# A minibinder against a putative cysteine synthase

The target was a putative cysteine synthase from Sinorhizobium fredii.

Target sequence: MLHTTVTQLIGQTPVMSIDVPGRNATLVLKIEKNNPGGSMKDRMARSMVIAALQDGRLPPGGTIVESSSGNTGTGLALAALEFGLRFIAVVDHHAAPDKIRMMRALGAEIRYVEGDFREDEVAVVERQRLAAQLGAQLPGALFMNQSDNPANPEGYTGLVDELVAQLPDGIDAFVGCVGTGGSMTGISQRLKRNNPAVRTIAVEPAGSIVFGKPGHPYYQSGTGTPAGDEVGKVLDYGCIDEGVQVTDTQAFETARYIARRKGLLVGGSTGGAIYKALEFIGAGKLTGTVVTTVADGGEKYLGTIFDEEWMAKRRLLDPAIAAQLDGWLFGKARAA

Starting minibinder: SPEELFRQAWKYLLMGRFEEALKRLEEVVKENPDHPRALYNIALVHFWQGNTEKSIETFERAIEVDPSNVLYWAWLAFLLYRTGRPEEARKVLEEGLQRFPESERLKELLERLKKE

Computed backbone of the complex, before any changes:
Amino acid sequence: MLHTTVTQLIGQTPVMSIDVPGRNATLVLKIEKNNPGGSMKDRMARSMVIAALQDGRLPPGGTIVESSSGNTGTGLALAALEFGLRFIAVVDHHAAPDKIRMMRALGAEIRYVEGDFREDEVAVVERQRLAAQLGAQLPGALFMNQSDNPANPEGYTGLVDELVAQLPDGIDAFVGCVGTGGSMTGISQRLKRNNPAVRTIAVEPAGSIVFGKPGHPYYQSGTGTPAGDEVGKVLDYGCIDEGVQVTDTQAFETARYIARRKGLLVGGSTGGAIYKALEFIGAGKLTGTVVTTVADGGEKYLGTIFDEEWMAKRRLLDPAIAAQLDGWLFGKARAA
Amino acid sequence: SPEELFRQAWKYLLMGRFEEALKRLEEVVKENPDHPRALYNIALVHFWQGNTEKSIETFERAIEVDPSNVLYWAWLAFLLYRTGRPEEARKVLEEGLQRFPESERLKELLERLKKE
């Protein structure tokens, strides 16, 4: 199809399968890194902007504001450019320079919060406070407020419609990461509306507080709810059958494993979701068609997850993870 | 029903499925060709699909049918400016401000045009 705008290129992403011999399961990866902004957040960013423009909360030529130094910020920058809006991204000084450069290339204005934050700590509360303040004080401005915006989860209903069309034999489980709860909620609610028996498993970083575990720092970006922050109000716990934690080591070593074994560069949160999906399959807890998303690409993590020195300095390397993954994928059959 | 058609259109809009949304909105206009809310959303969909000239024409019709909605004036002026027709945009804003003299939305757009 010949499209005339970049926002029309959002969605219609491919799927890729990984058969799991001996477990009567197929792991299906929805390749959301193929969106024009590089992540699944393009869907929710478009949805939030369209909703605000359509109902008049955001005037033509207005200003959107959001707390994000990551994929949401990139998605909003793209949407703002396409819909003729200004975008102010509120970030902290730990934001990756390439992520800032990407938002600037799409026309975003960058505002930094002040504060003394550790390397493995993010200033989410301070960023959200400033974003809300700017949305309230600047004329024609609106804080998108992704954590409490119903257009966030609604932006993912198209993803599920695509999956249903791509997988006509059905979907038995969805394993997804939970940050604000937008994608986990939007995908899980829609899947269960189609088939109430579908299993939905939410994956959070170890140290995230979404499912009531004690908070501690973690390196996984774009996922989880850190200590001191509130769980996103858009999260519907009722549509989630099980919440589980994944360590940084498990997530990042899995991303590295998938790159080497499948040629697919995935981000850290995707590594976590794949790890848990394969663990459940390997334990016999999931069979049939098990879906997860490749929420973003590994290209954004070349200086971290895919940098041996970065991983080693943080004691995140564990060669036993690859052996564990081999065991789940191939049972007792091993490449030797 | 027209209310159900609007609800369906709105859900498609949020998914970026503009053709499906337009189909529902056009059914409303088939029953009532001068329905201002349907015309407004049709104009937005045309803009978002890159059909800017048809969007402008549809906003002009929406204003003719219901001149009391300041949002239609703001959108028309914005689109005229964005497409290189700043004198027409100014005229729309000035006419809009005669009707809505306290509209901060129209005032802000007019000030932006003066600076550029």

Every structure and binding outcome here came from computation rather than experiment.

## Binder helices 1 and 3 against the target

Step 1 introduced M15R/W48S into the starting binder, and predicted affinity stayed about the same. Binder M15, on helix 1, had packed against target G158 and made a backbone hydrogen bond to target R46. Arginine kept both and added a hydrogen bond to target T157 and a salt bridge to D161, though it also approached the like charge of target R190. On helix 3, binder W48 had covered target I50, L53 and F83, whereas the small serine reached only F83. New polar contacts may have offset lost hydrophobic packing, but neither mutation was tested alone. The starting sequence remained the working design.

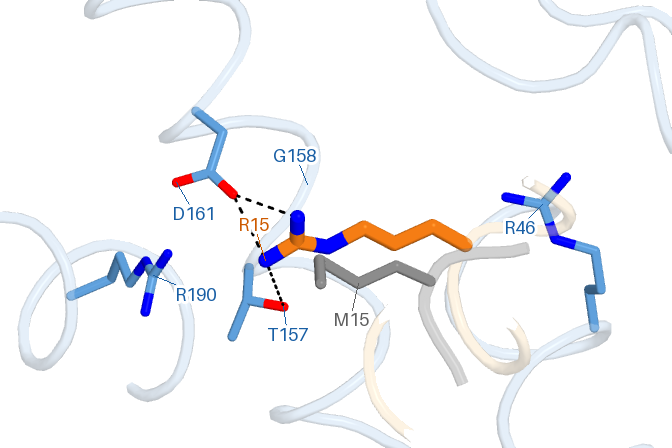
M15R beside target R46, T157, G158, D161 and R190, with the old side chain in gray, the new one in orange and target residues in blue. Here and below, any dashes link polar atoms that lie close in one sampled model; some don't hold up in repeat predictions, and the text doesn't count them.

Step 2, W10Y/R82L, was predicted to improve binding. On helix 1, binder Y10 rested against target Q54 just as the tryptophan had. On helix 5, binder R82 had only grazed target residues L81 to G84, and leucine made no lasting contact. Elsewhere, binder F47 gained packing on target F83, while binder L71 lost it on target G56. These contacts did not clearly explain the gain. Both mutations entered the working design.

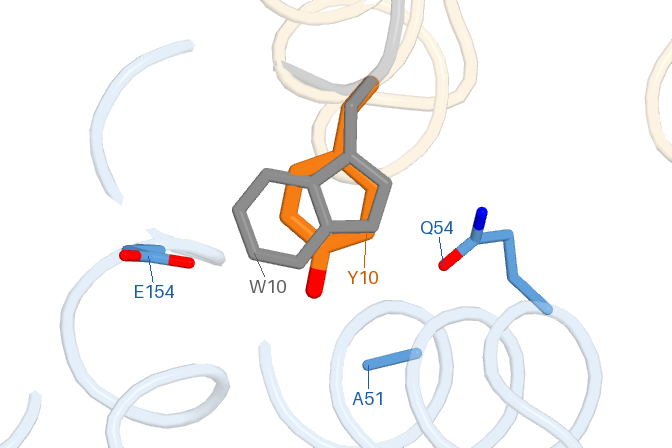
W10Y with target A51, Q54 and E154.

## Around target Q54 and E82

With R37Y/L82R in step 3, predicted affinity was essentially unchanged. Binder R37, on helix 3, had no stable partner on the target, while tyrosine hydrogen-bonded to target Q54. Restoring binder R82 in place of the unengaged leucine added a hydrogen bond to the backbone of target E82. However, binder L14 lost packing on target S47 and I50, as did binder E108 on target P139, which may have cancelled the gains. Neither mutation was kept at this step.

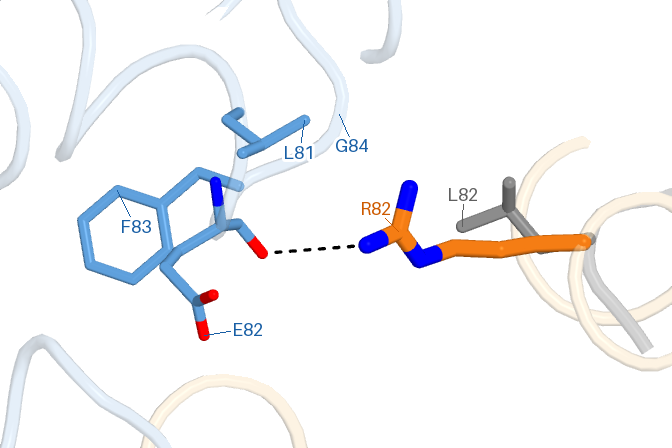
L82R next to target L81, E82, F83 and G84.

Step 4 made the single mutation Y40W, and predicted affinity was higher. Binder Y40, on helix 3, had hydrogen-bonded to the backbone of target L53. Tryptophan bonded instead to the backbone of target Q54 and also packed against that residue. An indole combines a hydrogen-bond donor with a broad, flat face, which probably suited this end of the target helix. W40 joined the working design.

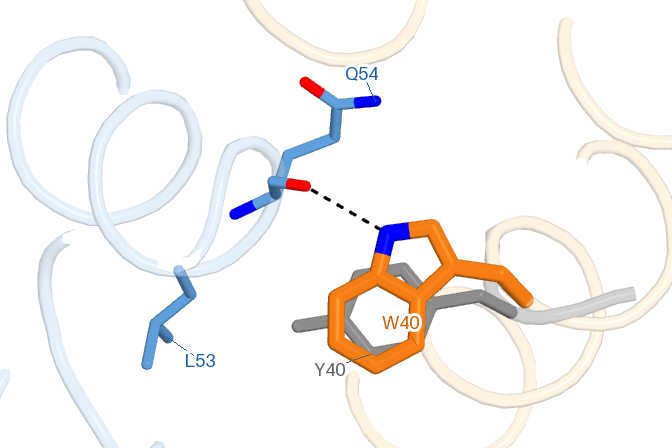
Y40W against target L53 and Q54.

## Target L53 and Q54 and the neighbouring loops

In step 5, W40Y/A74G/L82R was predicted to impair binding. Binder Y40 returned to the backbone of target L53, giving up the tryptophan's bond and packing at Q54. Binder A74, on helix 5, had packed on target P60, which glycine hardly reached, and binder R82 only brushed target G84. Glycine removes a methyl group and tends to loosen helices, but the loss of W40 could also have accounted for the result. The working design was retained.

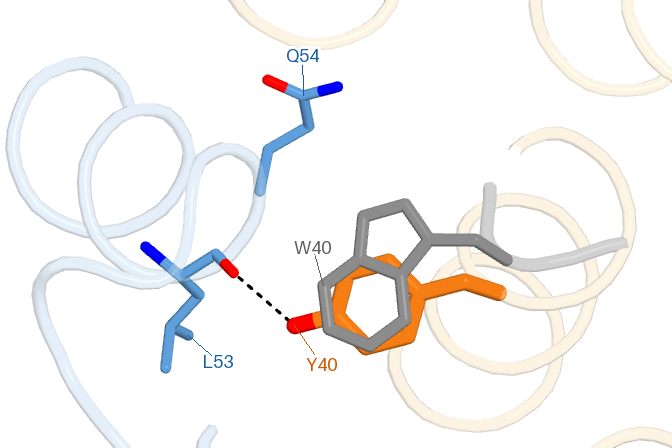
W40Y alongside target L53 and Q54.

Step 6 tried W40Y/L71V/L82R and gave lower predicted affinity. On helix 5, binder V71 packed against target G56, which leucine had scarcely met. Binder Y40 still packed on target Q54 but moved its hydrogen bond to the L53 backbone, and binder R82 found no regular partner. Binder F47, Q49 and F78 lost contacts with target F83, T4 and G84, respectively. Any benefit from the valine was apparently too small to compensate, and the mutations were dropped.

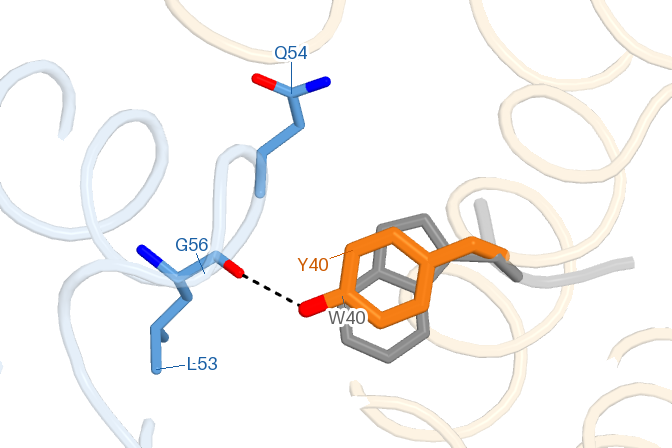
W40Y near target L53, Q54 and G56.

For W40Y/F47Y/L82R, step 7, the prediction was weaker binding. Binder F47, on helix 3, had packed against target F83, whereas tyrosine only skimmed target E82, F83 and G84. An added hydroxyl may fit poorly at this hydrophobic contact, although its effect was not isolated. Binder Y40 again bonded to the target L53 backbone, binder N41 lost its hydrogen bond to target Q54, and binder R82 hardly met target G84. Nothing was carried forward.

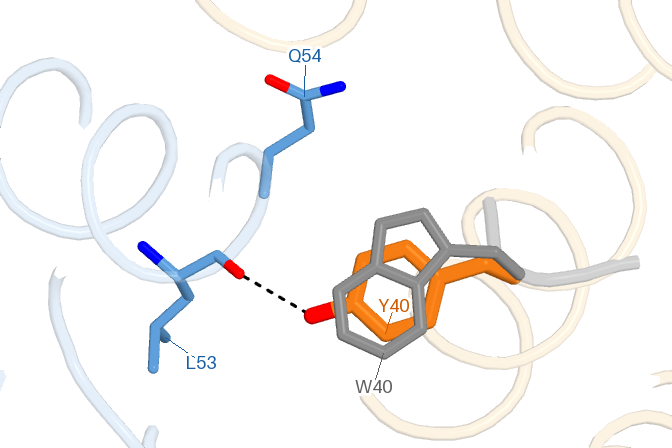
W40Y shown with target L53 and Q54.

Step 8 combined W40Y/L82R/R112Y, and predicted affinity fell. Binder R112, on helix 7, had hydrogen-bonded to the backbone of target G61, while tyrosine made no persistent contact. A long, flexible donor probably reaches that loop more easily than a rigid ring. Binder Y40 also traded the contacts at target Q54 for the L53 backbone bond, and binder R82 only grazed target E82 and G84, so the loss could not be assigned to position 112 alone. The working design stood.

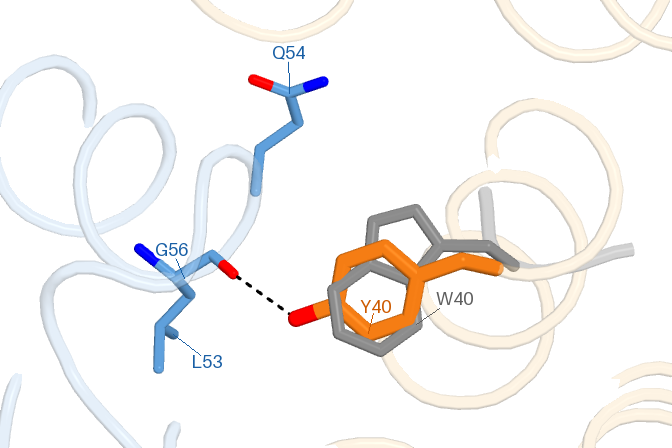
W40Y among target L53, Q54 and G56.

## Around target G158 and E82

M15L/W40Y/L82R, in step 9, was predicted to impair binding. Binder L15 preserved the backbone hydrogen bond to target R46, as arginine had, consistent with a bond that needs no particular side chain. Its packing shifted from target T157 and G158 to G155 and G158. Binder Y40 bonded to target L53 instead of Q54, binder R82 made only glancing contact, and binder F47 and Q49 lost their contacts with target F83 and T4. With W40 also gone, this said little about leucine itself, and the variant was set aside.

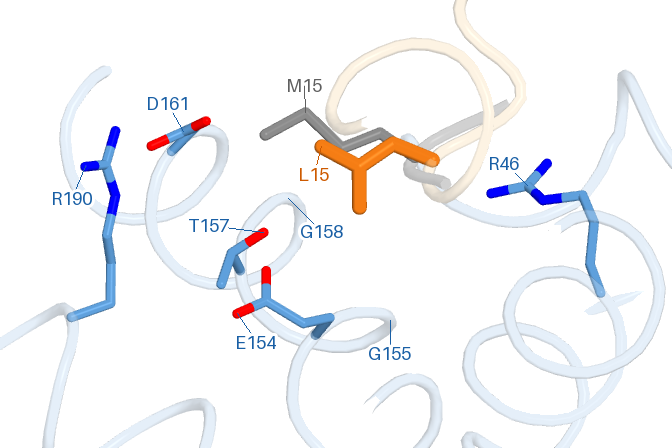
M15L with target R46, E154, G155, T157, G158, D161 and R190.

Step 10 tested L82R alone, and predicted affinity was slightly higher. Where leucine had no steady partner, binder R82 hydrogen-bonded to the backbone of target E82, while binder L14 lost packing on target I50. The bond may explain the small gain, though it was absent from several other variants carrying R82. The result suggested that W10Y had supplied the improvement in step 2, and that L82R was unlikely to have caused the losses in steps 5 to 9. R82, the starting residue, returned to the working design.

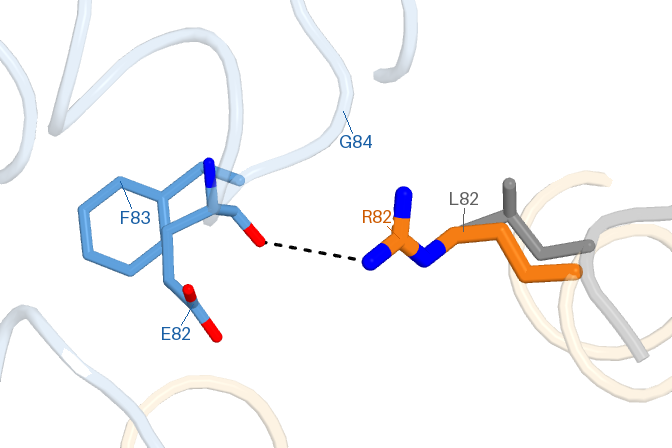
L82R beside target E82, F83 and G84.

## Target Q54 and the edges of the interface

Step 11 introduced W40Y/L44F, and predicted affinity was far lower. Binder L44, one turn along helix 3 from position 40, had packed on target Q54. Phenylalanine reached both target L53 and Q54, but binder Y40 barely met either and lacked the backbone hydrogen bond it made in other variants. The larger ring at 44 may have crowded its neighbour away from the target. Whether it would do so beside W40 was not tested, and the pair was rejected.

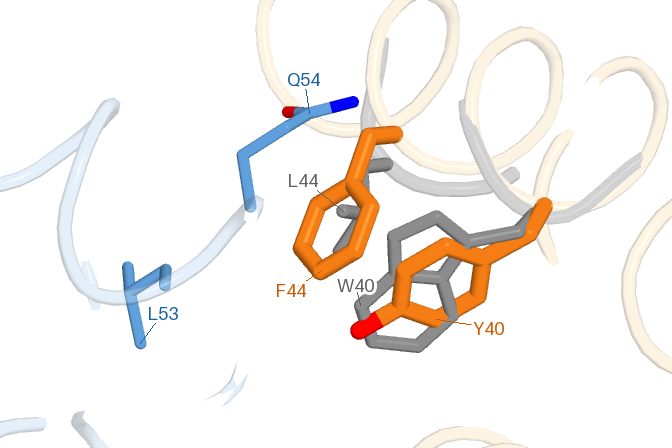
W40Y/L44F against target L53 and Q54.

In step 12, W40Y/R112Q lowered predicted affinity. Binder R112 had packed on target G61 and bonded to its backbone, and glutamine kept neither contact. Glutamine can donate hydrogen bonds but may have been too short here. Binder Y40 retained packing on target Q54 while switching its bond to L53, so either mutation could have contributed. The working design did not change.

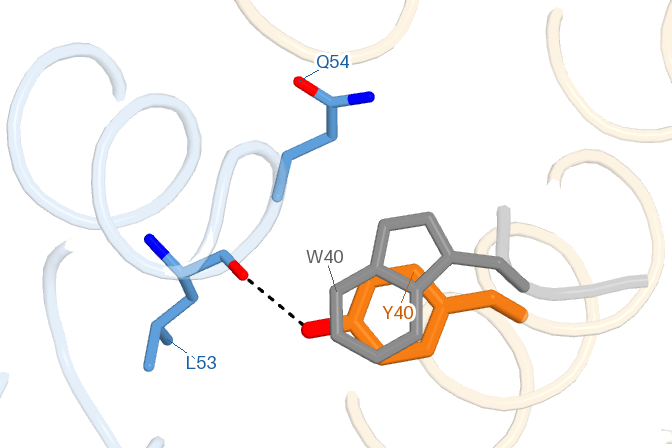
W40Y next to target L53 and Q54.

Step 13, W40Y/L71I, was predicted to weaken binding. Binder I71 packed on target P59 and P60, where leucine had only brushed G56, and binder R37 gained contacts with target Q54 and D55. Against that, binder Y40 shifted its hydrogen bond from target Q54 to L53, and binder F47 and Q49 lost hold of target F83 and T4. As with valine, extra loop contact from position 71 did not rescue a design lacking W40, and neither mutation was kept.

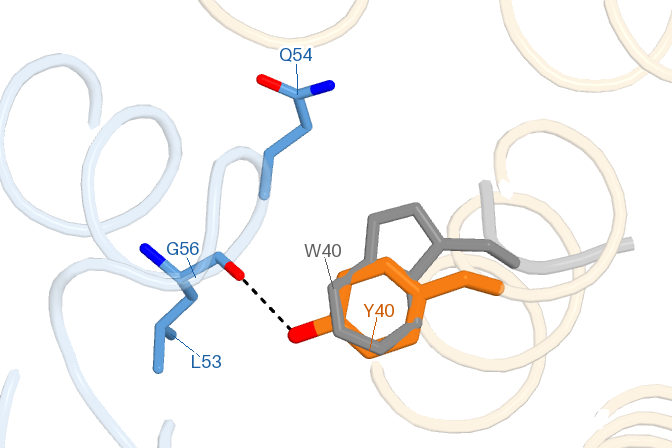
W40Y with target L53, Q54 and G56.

Step 14 made R17K/W40Y, for which predicted affinity was lower. In the loop after helix 1, binder K17 preserved the arginine's salt bridge with target D161. Binder Y40 exchanged the tryptophan's contacts at target Q54 for the L53 backbone bond. Binder Q49 gained a backbone hydrogen bond to target Q8, while binder R112 lost its bond to target G61. Since the salt bridge survived, W40Y seemed the likelier cause, and the working design was retained.

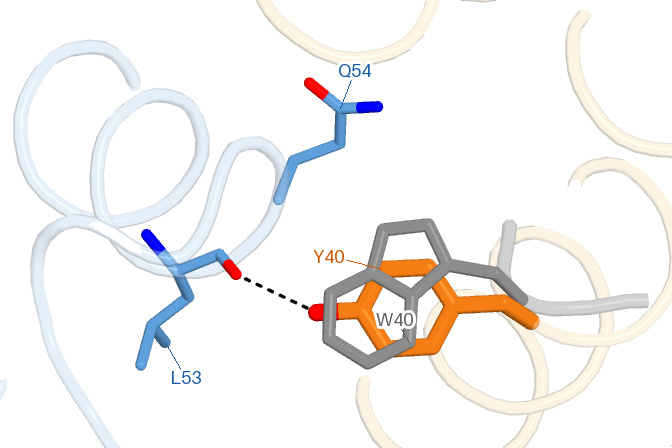
W40Y close to target L53 and Q54.

## The whole interface

The best design was the working design from step 10, which differed from the start by W10Y/Y40W. Its predicted binding was far better than that of the starting minibinder, and its interface was modelled with confidence.

Final sequence: SPEELFRQAYKYLLMGRFEEALKRLEEVVKENPDHPRALWNIALVHFWQGNTEKSIETFERAIEVDPSNVLYWAWLAFLLYRTGRPEEARKVLEEGLQRFPESERLKELLERLKKE

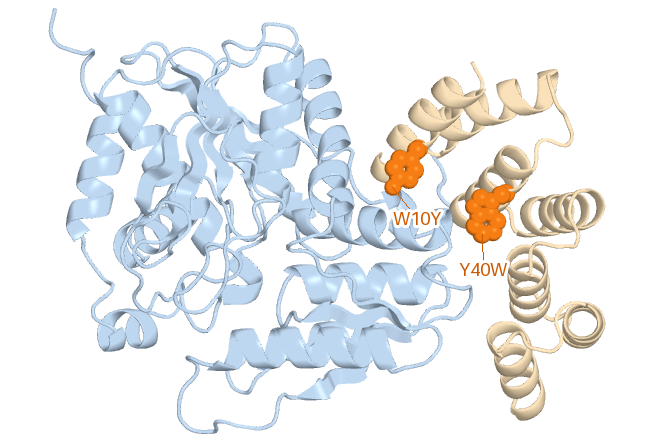
The final complex, with the target in pale blue, the binder in pale orange and the side chains that differ from the start, Y10 and W40, as orange spheres.

The predictions favored a binder that surrounded target Q54 with Y10, W40, N41 and L44. The clearest preference was for tryptophan at binder position 40, offering both packing and a hydrogen bond to the target backbone: it helped alone, and every variant that reverted it fared worse. Tyrosine at position 10 had less direct support.

Around that centre, the favored design placed hydrophobic side chains on the target's helices and loops: binder L14 and M15 on target S47, A51, E154, T157 and G158; binder F18, F47 and W48 on target I50, L53 and F83; and binder A74, W75 and F78 around target P60. Long, positively charged side chains served the edges, with binder R17 pairing with target D161, and binder R82 and R112 reaching the backbones of target E82 and G61. Most of these roles rested on modelled contacts rather than isolated mutations.

The predictions argued most strongly against phenylalanine at binder position 44 together with tyrosine at 40. Glycine at 74, tyrosine at 47, and tyrosine or glutamine at 112 each shed contacts, though all were tried only alongside W40Y. Variants that added contacts at binder positions 15, 37 or 71 while losing others brought no predicted gain.